# Side-chain replacements in a minibinder against Ribonuclease T2

Target, Ribonuclease T2: MRPFRKSLLILMLAAAVVGGGQSRATAGETYVLAVSWQPAFCETRPEKPECASQTDERFDASNFTLHGLWPQPRSNVYCGVEADLQAIDRAGGWEDLPAPDLTAETRVALDRAMPGAMSFLDRHEWVKHGTCHAVSAEVYFSDSLRLLSELNASSVRTAFSAGIGRVLSAQTIRERFDEAFGPGAGRRVEVICRRVGIRRLIVELKISLAGPIAPDRGLRALFEQAPVAPAGCAAGIVDRVGTGLSDPSSTPVSPTQ

Starting minibinder: MSRKRYLGEYKGKVYEVDEDTTPEEIDEILKEVRRRYKEAEDNGEDLSELEKLLDGLEYYYPL

Predicted starting complex, target first:
């Protein structure tokens, strides 16, 4: 039971008469790209298999990971999805959703960059959000992984990996986005924190983008017309794998600001 | 310090969270709202407020 729908929708060349130069109004396609700092996320959900199995050598120990790419507005969900699958998804039954249809290459890359796929996050993200972006899961995840890869190759990731164990301010994060992706990019970033015990941890960045999303359009281009994001938290700890308390000689980094 | 986020209201109960809401509290809210969603769906009731609650939880809290 692989294919979802198959609307061989005819090529409705809606009247696009006429040659050459016919412009199409581009609706401002907007998205949120949500990326996780998985060591911090795993403090909030230690029971998930992707968290129980985390190691210092895994990709997510020092790189952002994919949560999802979300077409906007928030109500833009479940495009062409049968009601039964929507209900399964909203009830949290992700393991009962069909697996996304991916090439072997994309499946390998996704499993590395999205540890949540071990608990079927990929099924959820496709059904709810990917269906509103692309006709196939392959395109959706390829687009998402390409953008994530660009972020992980930037000085933003370097600031996080170099700051493991310490507090990083939202101002510093936004400045790194501006440096990496052009003036104003930092205003499109919401920093998400969670309090775990006495610590405040950065668990996620939500990144506001304006499309279209395409192989030749990188994050710099996608920031140019993106809506300004909410501020989020002012600062948080960049967590390491495990807790900072697993070493008895360690002193926890105080939340400040 | 913490900014409360209004998630919605269902049958007289207001759902609000902030960055100080514990992971355990979020998990309990999620379980309750998913349970209510399943019941409402089975009974053919309006799902719109429960959908808003679930969308807000997912948006603000990685699940």
């Amino acid at each position: 039971m692989r294919p979802f729908r198959k609307s061989l929708l005819i090529l409705m060349l809606a009247a696009a008469v006429v040659g050459g130069g016919q412009s199409r109004a581009t609706a401002g396609e907007t998205y949120v790209l949500a990326v996780s700092w998985q060591p911090a996320f795993c403090e909030t959900r230690p029971e998930k298999p992707e968290c129980a199995s985390q190691t210092d050598e895994r990709f997510d120990a020092s790189n952002f990971t994919l949560h999802g790419l979300w077409p906007q507005p928030r109500s833009n969900v479940y495009c062409g999805v049968e009601a039964d699958l929507q209900a399964i998804d909203r009830a949290g039954g992700w393991e009962d959703l069909p697996a996304p249809d991916l090439t072997a290459e994309t499946r390998v890359a996704l499993d590395r960059a999205m540890p949540g796929a071990m608990s079927f996050l990929d099924r959820h993200e496709w059904v709810k959000h990917g269906t509103c972006h692309a006709v196939s899961a392959e395109v959706y995840f390829s687009d998402s992984l390409r953008l994530l890869s660009e972020l992980n190759a930037s000085s933003v990731r370097t600031a996080f990996s170099a700051g493991i164990g310490r507090v990083l301010s939202a101002q510093t994060i936004r400045e790194r986005f501006d440096e990496a992706f052009g003036p104003g990019a930092g205003r499109r970033v919401e920093v998400i924190c969670r309090r775990v015990g006495i610590r405040r941890l950065i668990v996620e960045l939500k990144i506001s983008l304006a499309g279209p999303i395409a192989p030749d359009r990188g994050l710099r281009a996608l920031f140019e017309q993106a809506p300004v994001a909410p501020a989020g938290c002012a600062a948080g700890i960049v967590d390491r794998v495990g807790t900072g308390l697993s070493d008895p000689s360690s002193t926890p980094v105080s939340p400040t600001q | 310090m913490s900014r409360k986020r209004y998630l919605g209201e269902y049958k007289g109960k207001v759902y609000e969270v902030d960055e100080d809401t514990t992971p355990e509290e979020i998990d309990e809210i999620l379980k309750e709202v998913r349970r209510r969603y399943k019941e409402a769906e089975d009974n053919g009731e309006d799902l719109s407020e429960l959908e808003k609650l679930l969308d807000g939880l997912e948006y603000y809290y990685p699940l």

Every structure and outcome here came from computational prediction, and none was measured in an experiment.

## The second helix

Trial 1, E58D, was expected to help and became the baseline. Like the glutamate, binder Asp58 hydrogen-bonded to target His124 and formed a salt bridge with Lys128, but it no longer sat close to the target's Glu125. The shorter acid probably eased that repulsion. Binder Tyr60 also gained a hydrogen bond to target Arg74, although binder Asp20 lost its bridge to Arg195.

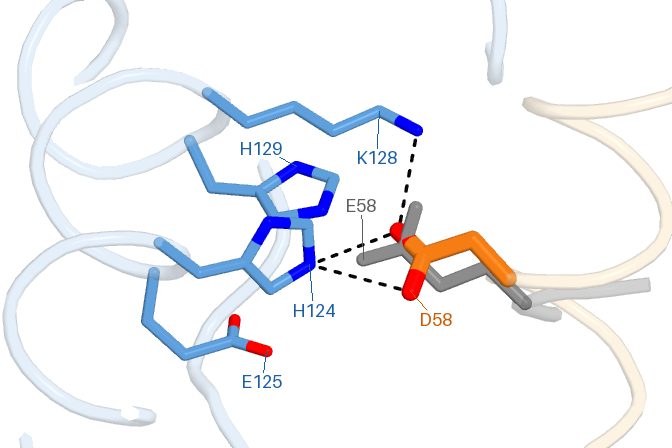
E58D beside target His124, Glu125 and Lys128, with the old side chain gray, the new one orange and target residues blue. Each close-up shows one of several predicted models, with close polar atoms joined by dashes; the text goes by what most predictions agree on, which may be fewer bonds.

Trial 2 combined E32D, Y37L, G56Y and D58E, and was expected to give a weaker binder. Leu37 lacked the tyrosine's contact with target Ala87, and Glu58 dropped the bond to His124. Tyr56 settled against target Arg74, while binder Tyr60 lost hold of it. The blame could not be assigned to any one replacement.

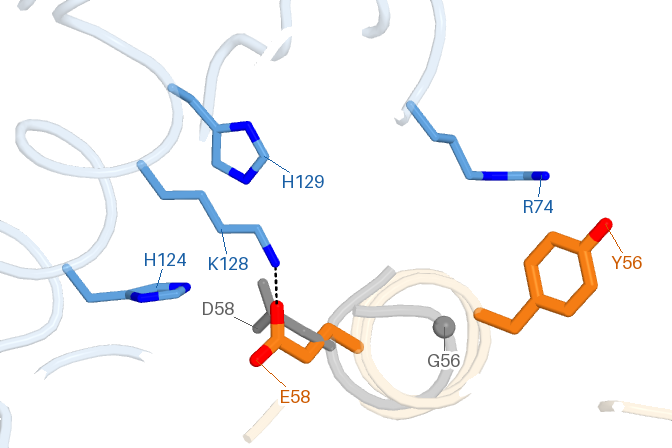
D58E and G56Y with target Arg74, His124 and Lys128.

## The C-terminal tail and neighboring helices

In trial 3, K38I and P62H were together expected to help, and both were carried forward. Ile38, in the first helix, rested on target Ala91, whereas the lysine had found no lasting partner. In the tail, His62 kept the proline's contacts with target Phe41 and His67, reached Leu121 and hydrogen-bonded to Ser36. A ring that can both pack and hydrogen-bond plausibly suited this partly polar site.

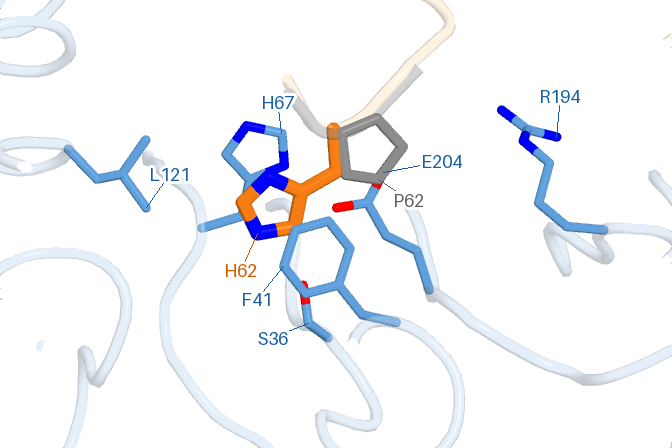
P62H among target Ser36, Phe41, His67 and Leu121.

G56W, trial 4, was expected to hurt badly. Binder Gly56 had only grazed target Arg74; the tryptophan lay against it, and binder Tyr60 lost both its packing and its hydrogen bond there. As in trial 2, a bulky ring seemed to displace a better partner for the arginine.

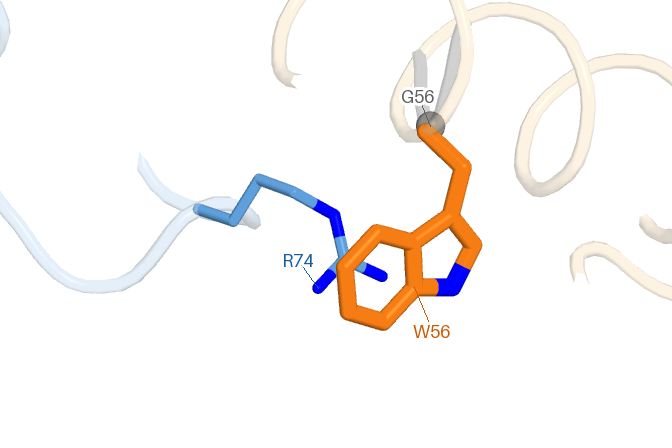
G56W next to target Arg74.

Trial 5 paired H62P with L63I, and a weaker binder was expected. Ile63 added packing against target Trp94, but proline gave up Ser36, His67 and Leu121. This suggested that the histidine had been contributing in its own right.

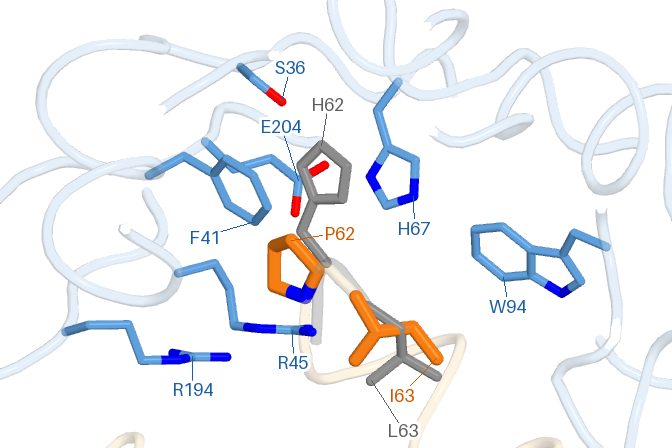
H62P and L63I with target Ser36, Phe41, His67 and Trp94.

With T22S, E28R, Y61F and L63I, trial 6 was expected to yield a stronger binder and became the baseline. Binder positions 22 and 28 made no persistent target contact, and Phe61 leaned on target Arg194 as the tyrosine had. Ile63 again reached Trp94, keeping its backbone hydrogen bonds to target Arg45 and Lys48. Farther away, binder Arg5 paired with target Glu190, and binder Glu19 gained a salt bridge to Arg200 and a backbone hydrogen bond to Arg195. The branched isoleucine may have fitted the aromatic surface better, but its share was not isolated.

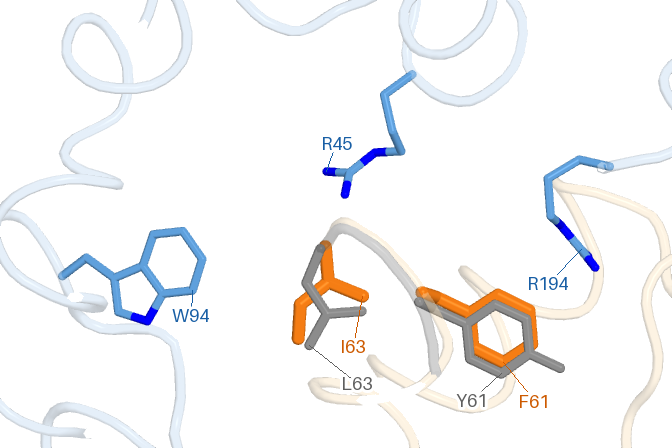
L63I and Y61F with target Arg45, Trp94 and Arg194.

## Along the target's arginines

Trial 7 introduced E19V, E24A, R34G and F61M, which were expected to hurt severely. The variant could not be placed reliably on the target, so its contacts were unknown. In the baseline, binder Glu19 had engaged Arg200, binder Arg34 had covered Ala91 and Gly92, and binder Phe61 had met Arg194. Disturbing these together may have removed too much support.

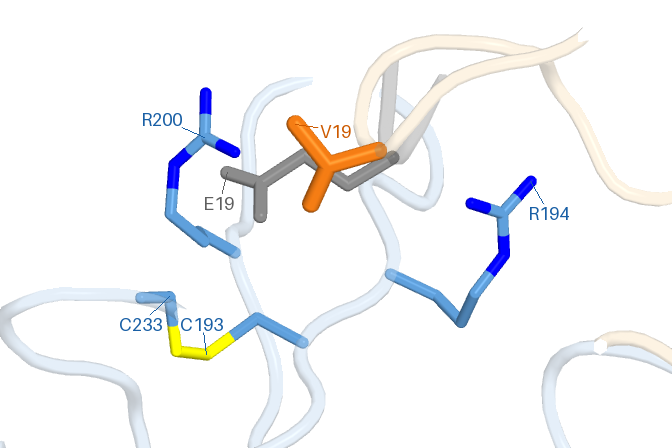
E19V, overlaid on the baseline pose, near target Cys193, Arg194 and Arg200.

Trial 8, G56E, was expected to make little difference and was not kept. Glu56 formed a salt bridge with target Arg74 without dislodging binder Tyr60. However, the binder lost its Arg5 bridge to Glu190 and its Glu19 backbone bond to Arg195, perhaps cancelling the gain.

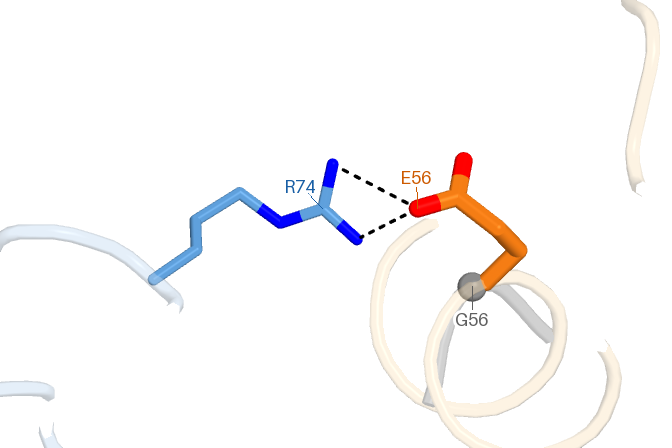
G56E beside target Arg74.

E51K, G56A, F61Y and H62P, in trial 9, were expected to weaken binding. In the second helix, Lys51 put a positive charge beside target Arg90, where the glutamate had made a salt bridge. Pro62 again lost target Ser36 and His67. These seemed the likelier causes, since contacts at binder positions 56 and 61 were unchanged.

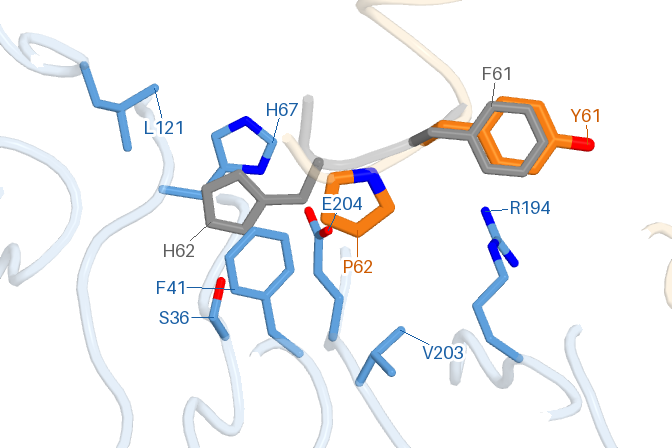
H62P and F61Y with target Ser36, Phe41, His67 and Arg194.

Trial 10 made E51K, D58E, F61Y and H62P, and was expected to produce a much weaker binder. It shared the previous trial's liabilities, while Glu58 also approached target Glu125 and binder Ile63 lost its backbone bond to Arg45. The larger penalty was consistent with a preference for the shorter acid at position 58.

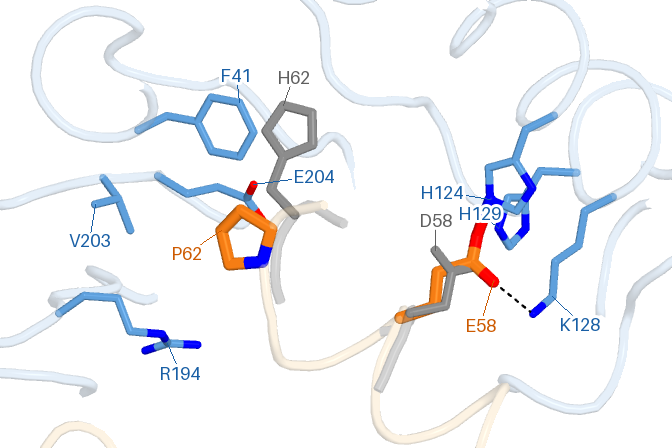
H62P and D58E with target Phe41, His124 and Lys128.

## The loop before the first helix

D20R alone, in trial 11, was expected to hurt. Binder Asp20 had formed a salt bridge with target Arg200, whereas the arginine merely brushed target Arg195. A positive side chain was presumably a poor match for this basic patch.

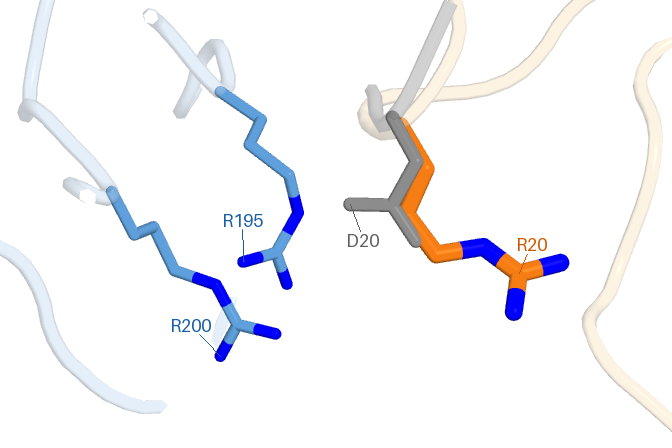
D20R near target Arg195 and Arg200.

Trial 12, E19V, was expected to give a weaker binder. Glu19 had packed against target Cys193, paired with Arg200 and bonded to the Arg195 backbone; valine retained only a glancing contact with Cys193. Valine can make the same backbone bond, so its loss suggested that the acidic side chain had held the loop in place. The penalty fell short of trial 7's, implicating the other replacements there too.

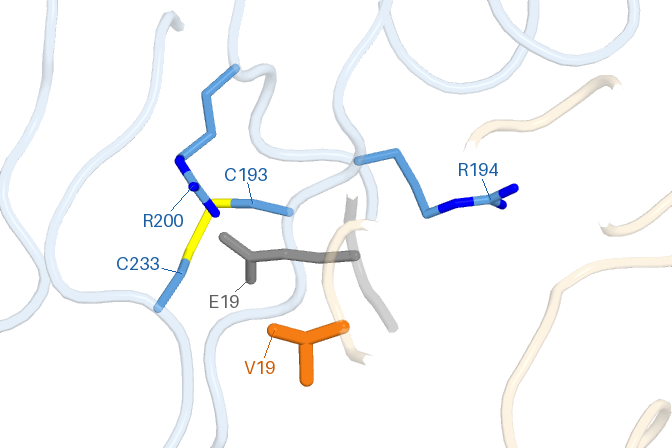
E19V with target Cys193, Arg194 and Arg200.

In trial 13, D18S and E49A were expected to leave binding about the same, and the baseline stood. Neither binder position engaged the target consistently, before or after. Acids apparently mattered where they had a partner, more than through overall charge.

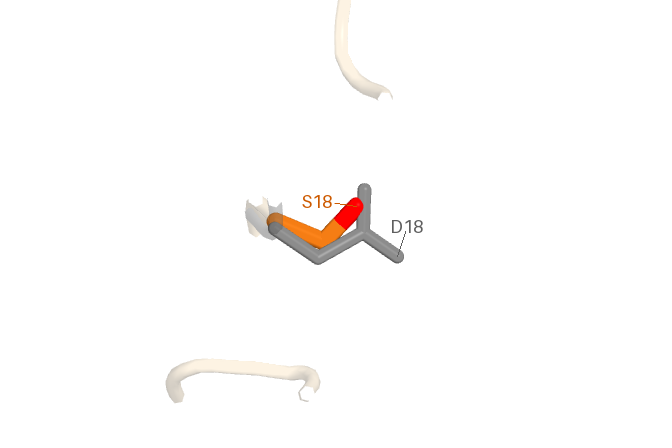
D18S, with no target residue near enough to draw.

## The helical face against target Arg90 and Ala91

R34Y, trial 14, was expected to hurt greatly. Tyr34 kept the arginine's contacts with target Ala91 and Gly92 and added Arg90, but the binder shifted and its Tyr60 came away from Arg74. The rigid ring may have fitted only by moving the whole binder.

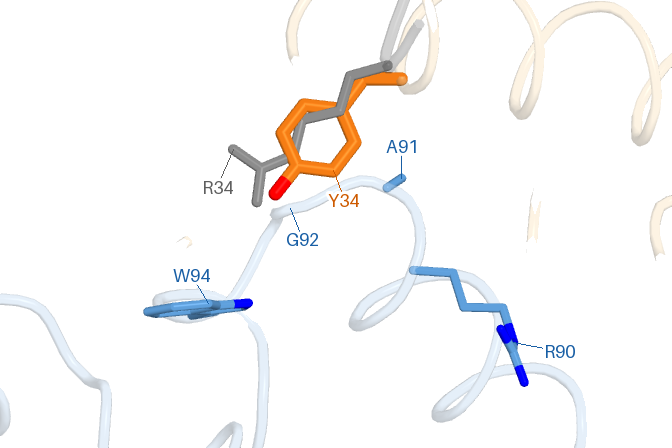
R34Y against target Arg90, Ala91 and Gly92.

Trial 15 combined I38M and L54F, and a far weaker binder was expected. Met38 still met target Ala91, and Phe54 still met Arg90. Binder Tyr37 lost Ala91, while binder Arg34 gained a hydrogen bond to the Arg90 backbone. These modest changes did not explain so large a penalty.

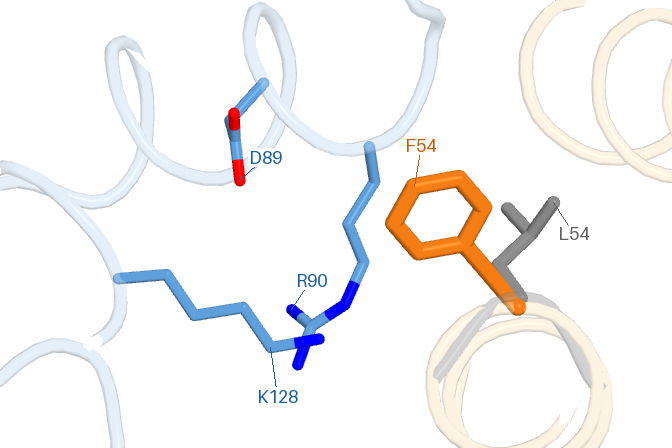
L54F near target Asp89, Arg90 and Lys128.

## The whole interface

The best design came from trial 6 and carried T22S, E28R, K38I, E58D, Y61F, P62H and L63I. It was expected to be a much stronger binder than the starting design, and its interface was modelled with confidence.

Final sequence: MSRKRYLGEYKGKVYEVDEDTSPEEIDRILKEVRRRYIEAEDNGEDLSELEKLLDGLDYYFHI

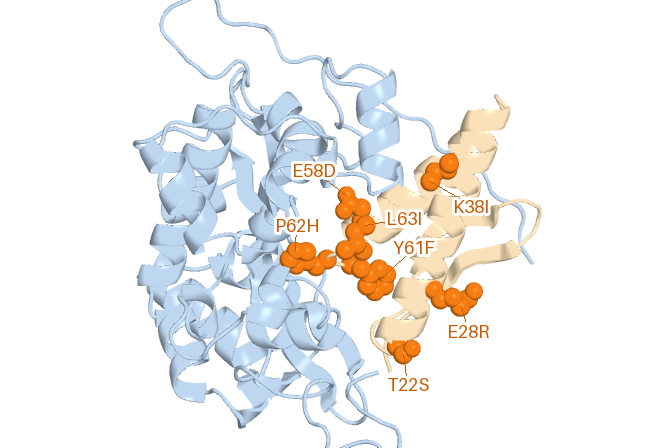
The final complex, with the target pale blue, the binder pale orange and side chains that differ from the start as orange spheres.

The predictions favored acids facing the target's basic residues: binder Glu19 and Asp20 at Arg200, Glu51 and Asp55 at Arg90, and a short Asp58 reaching His124 and Lys128 while avoiding Glu125. In the binder's tail, they favored a hydrogen-bonding ring at 62, with an aromatic at 61 and a branched hydrophobe at 63, though these were tested only in combinations. Binder Arg34, Tyr37, Ile38 and Leu54 supplied packing around target Arg90 and Ala91, while binder Tyr59 and Tyr60 covered Arg74.

They disfavored removing or reversing the binder's paired acids, restoring proline at 62, placing aromatic rings at 34 or 56, and combining Met38 with Phe54. Added contacts brought no predicted benefit when they cost binder Tyr60 its hold on target Arg74.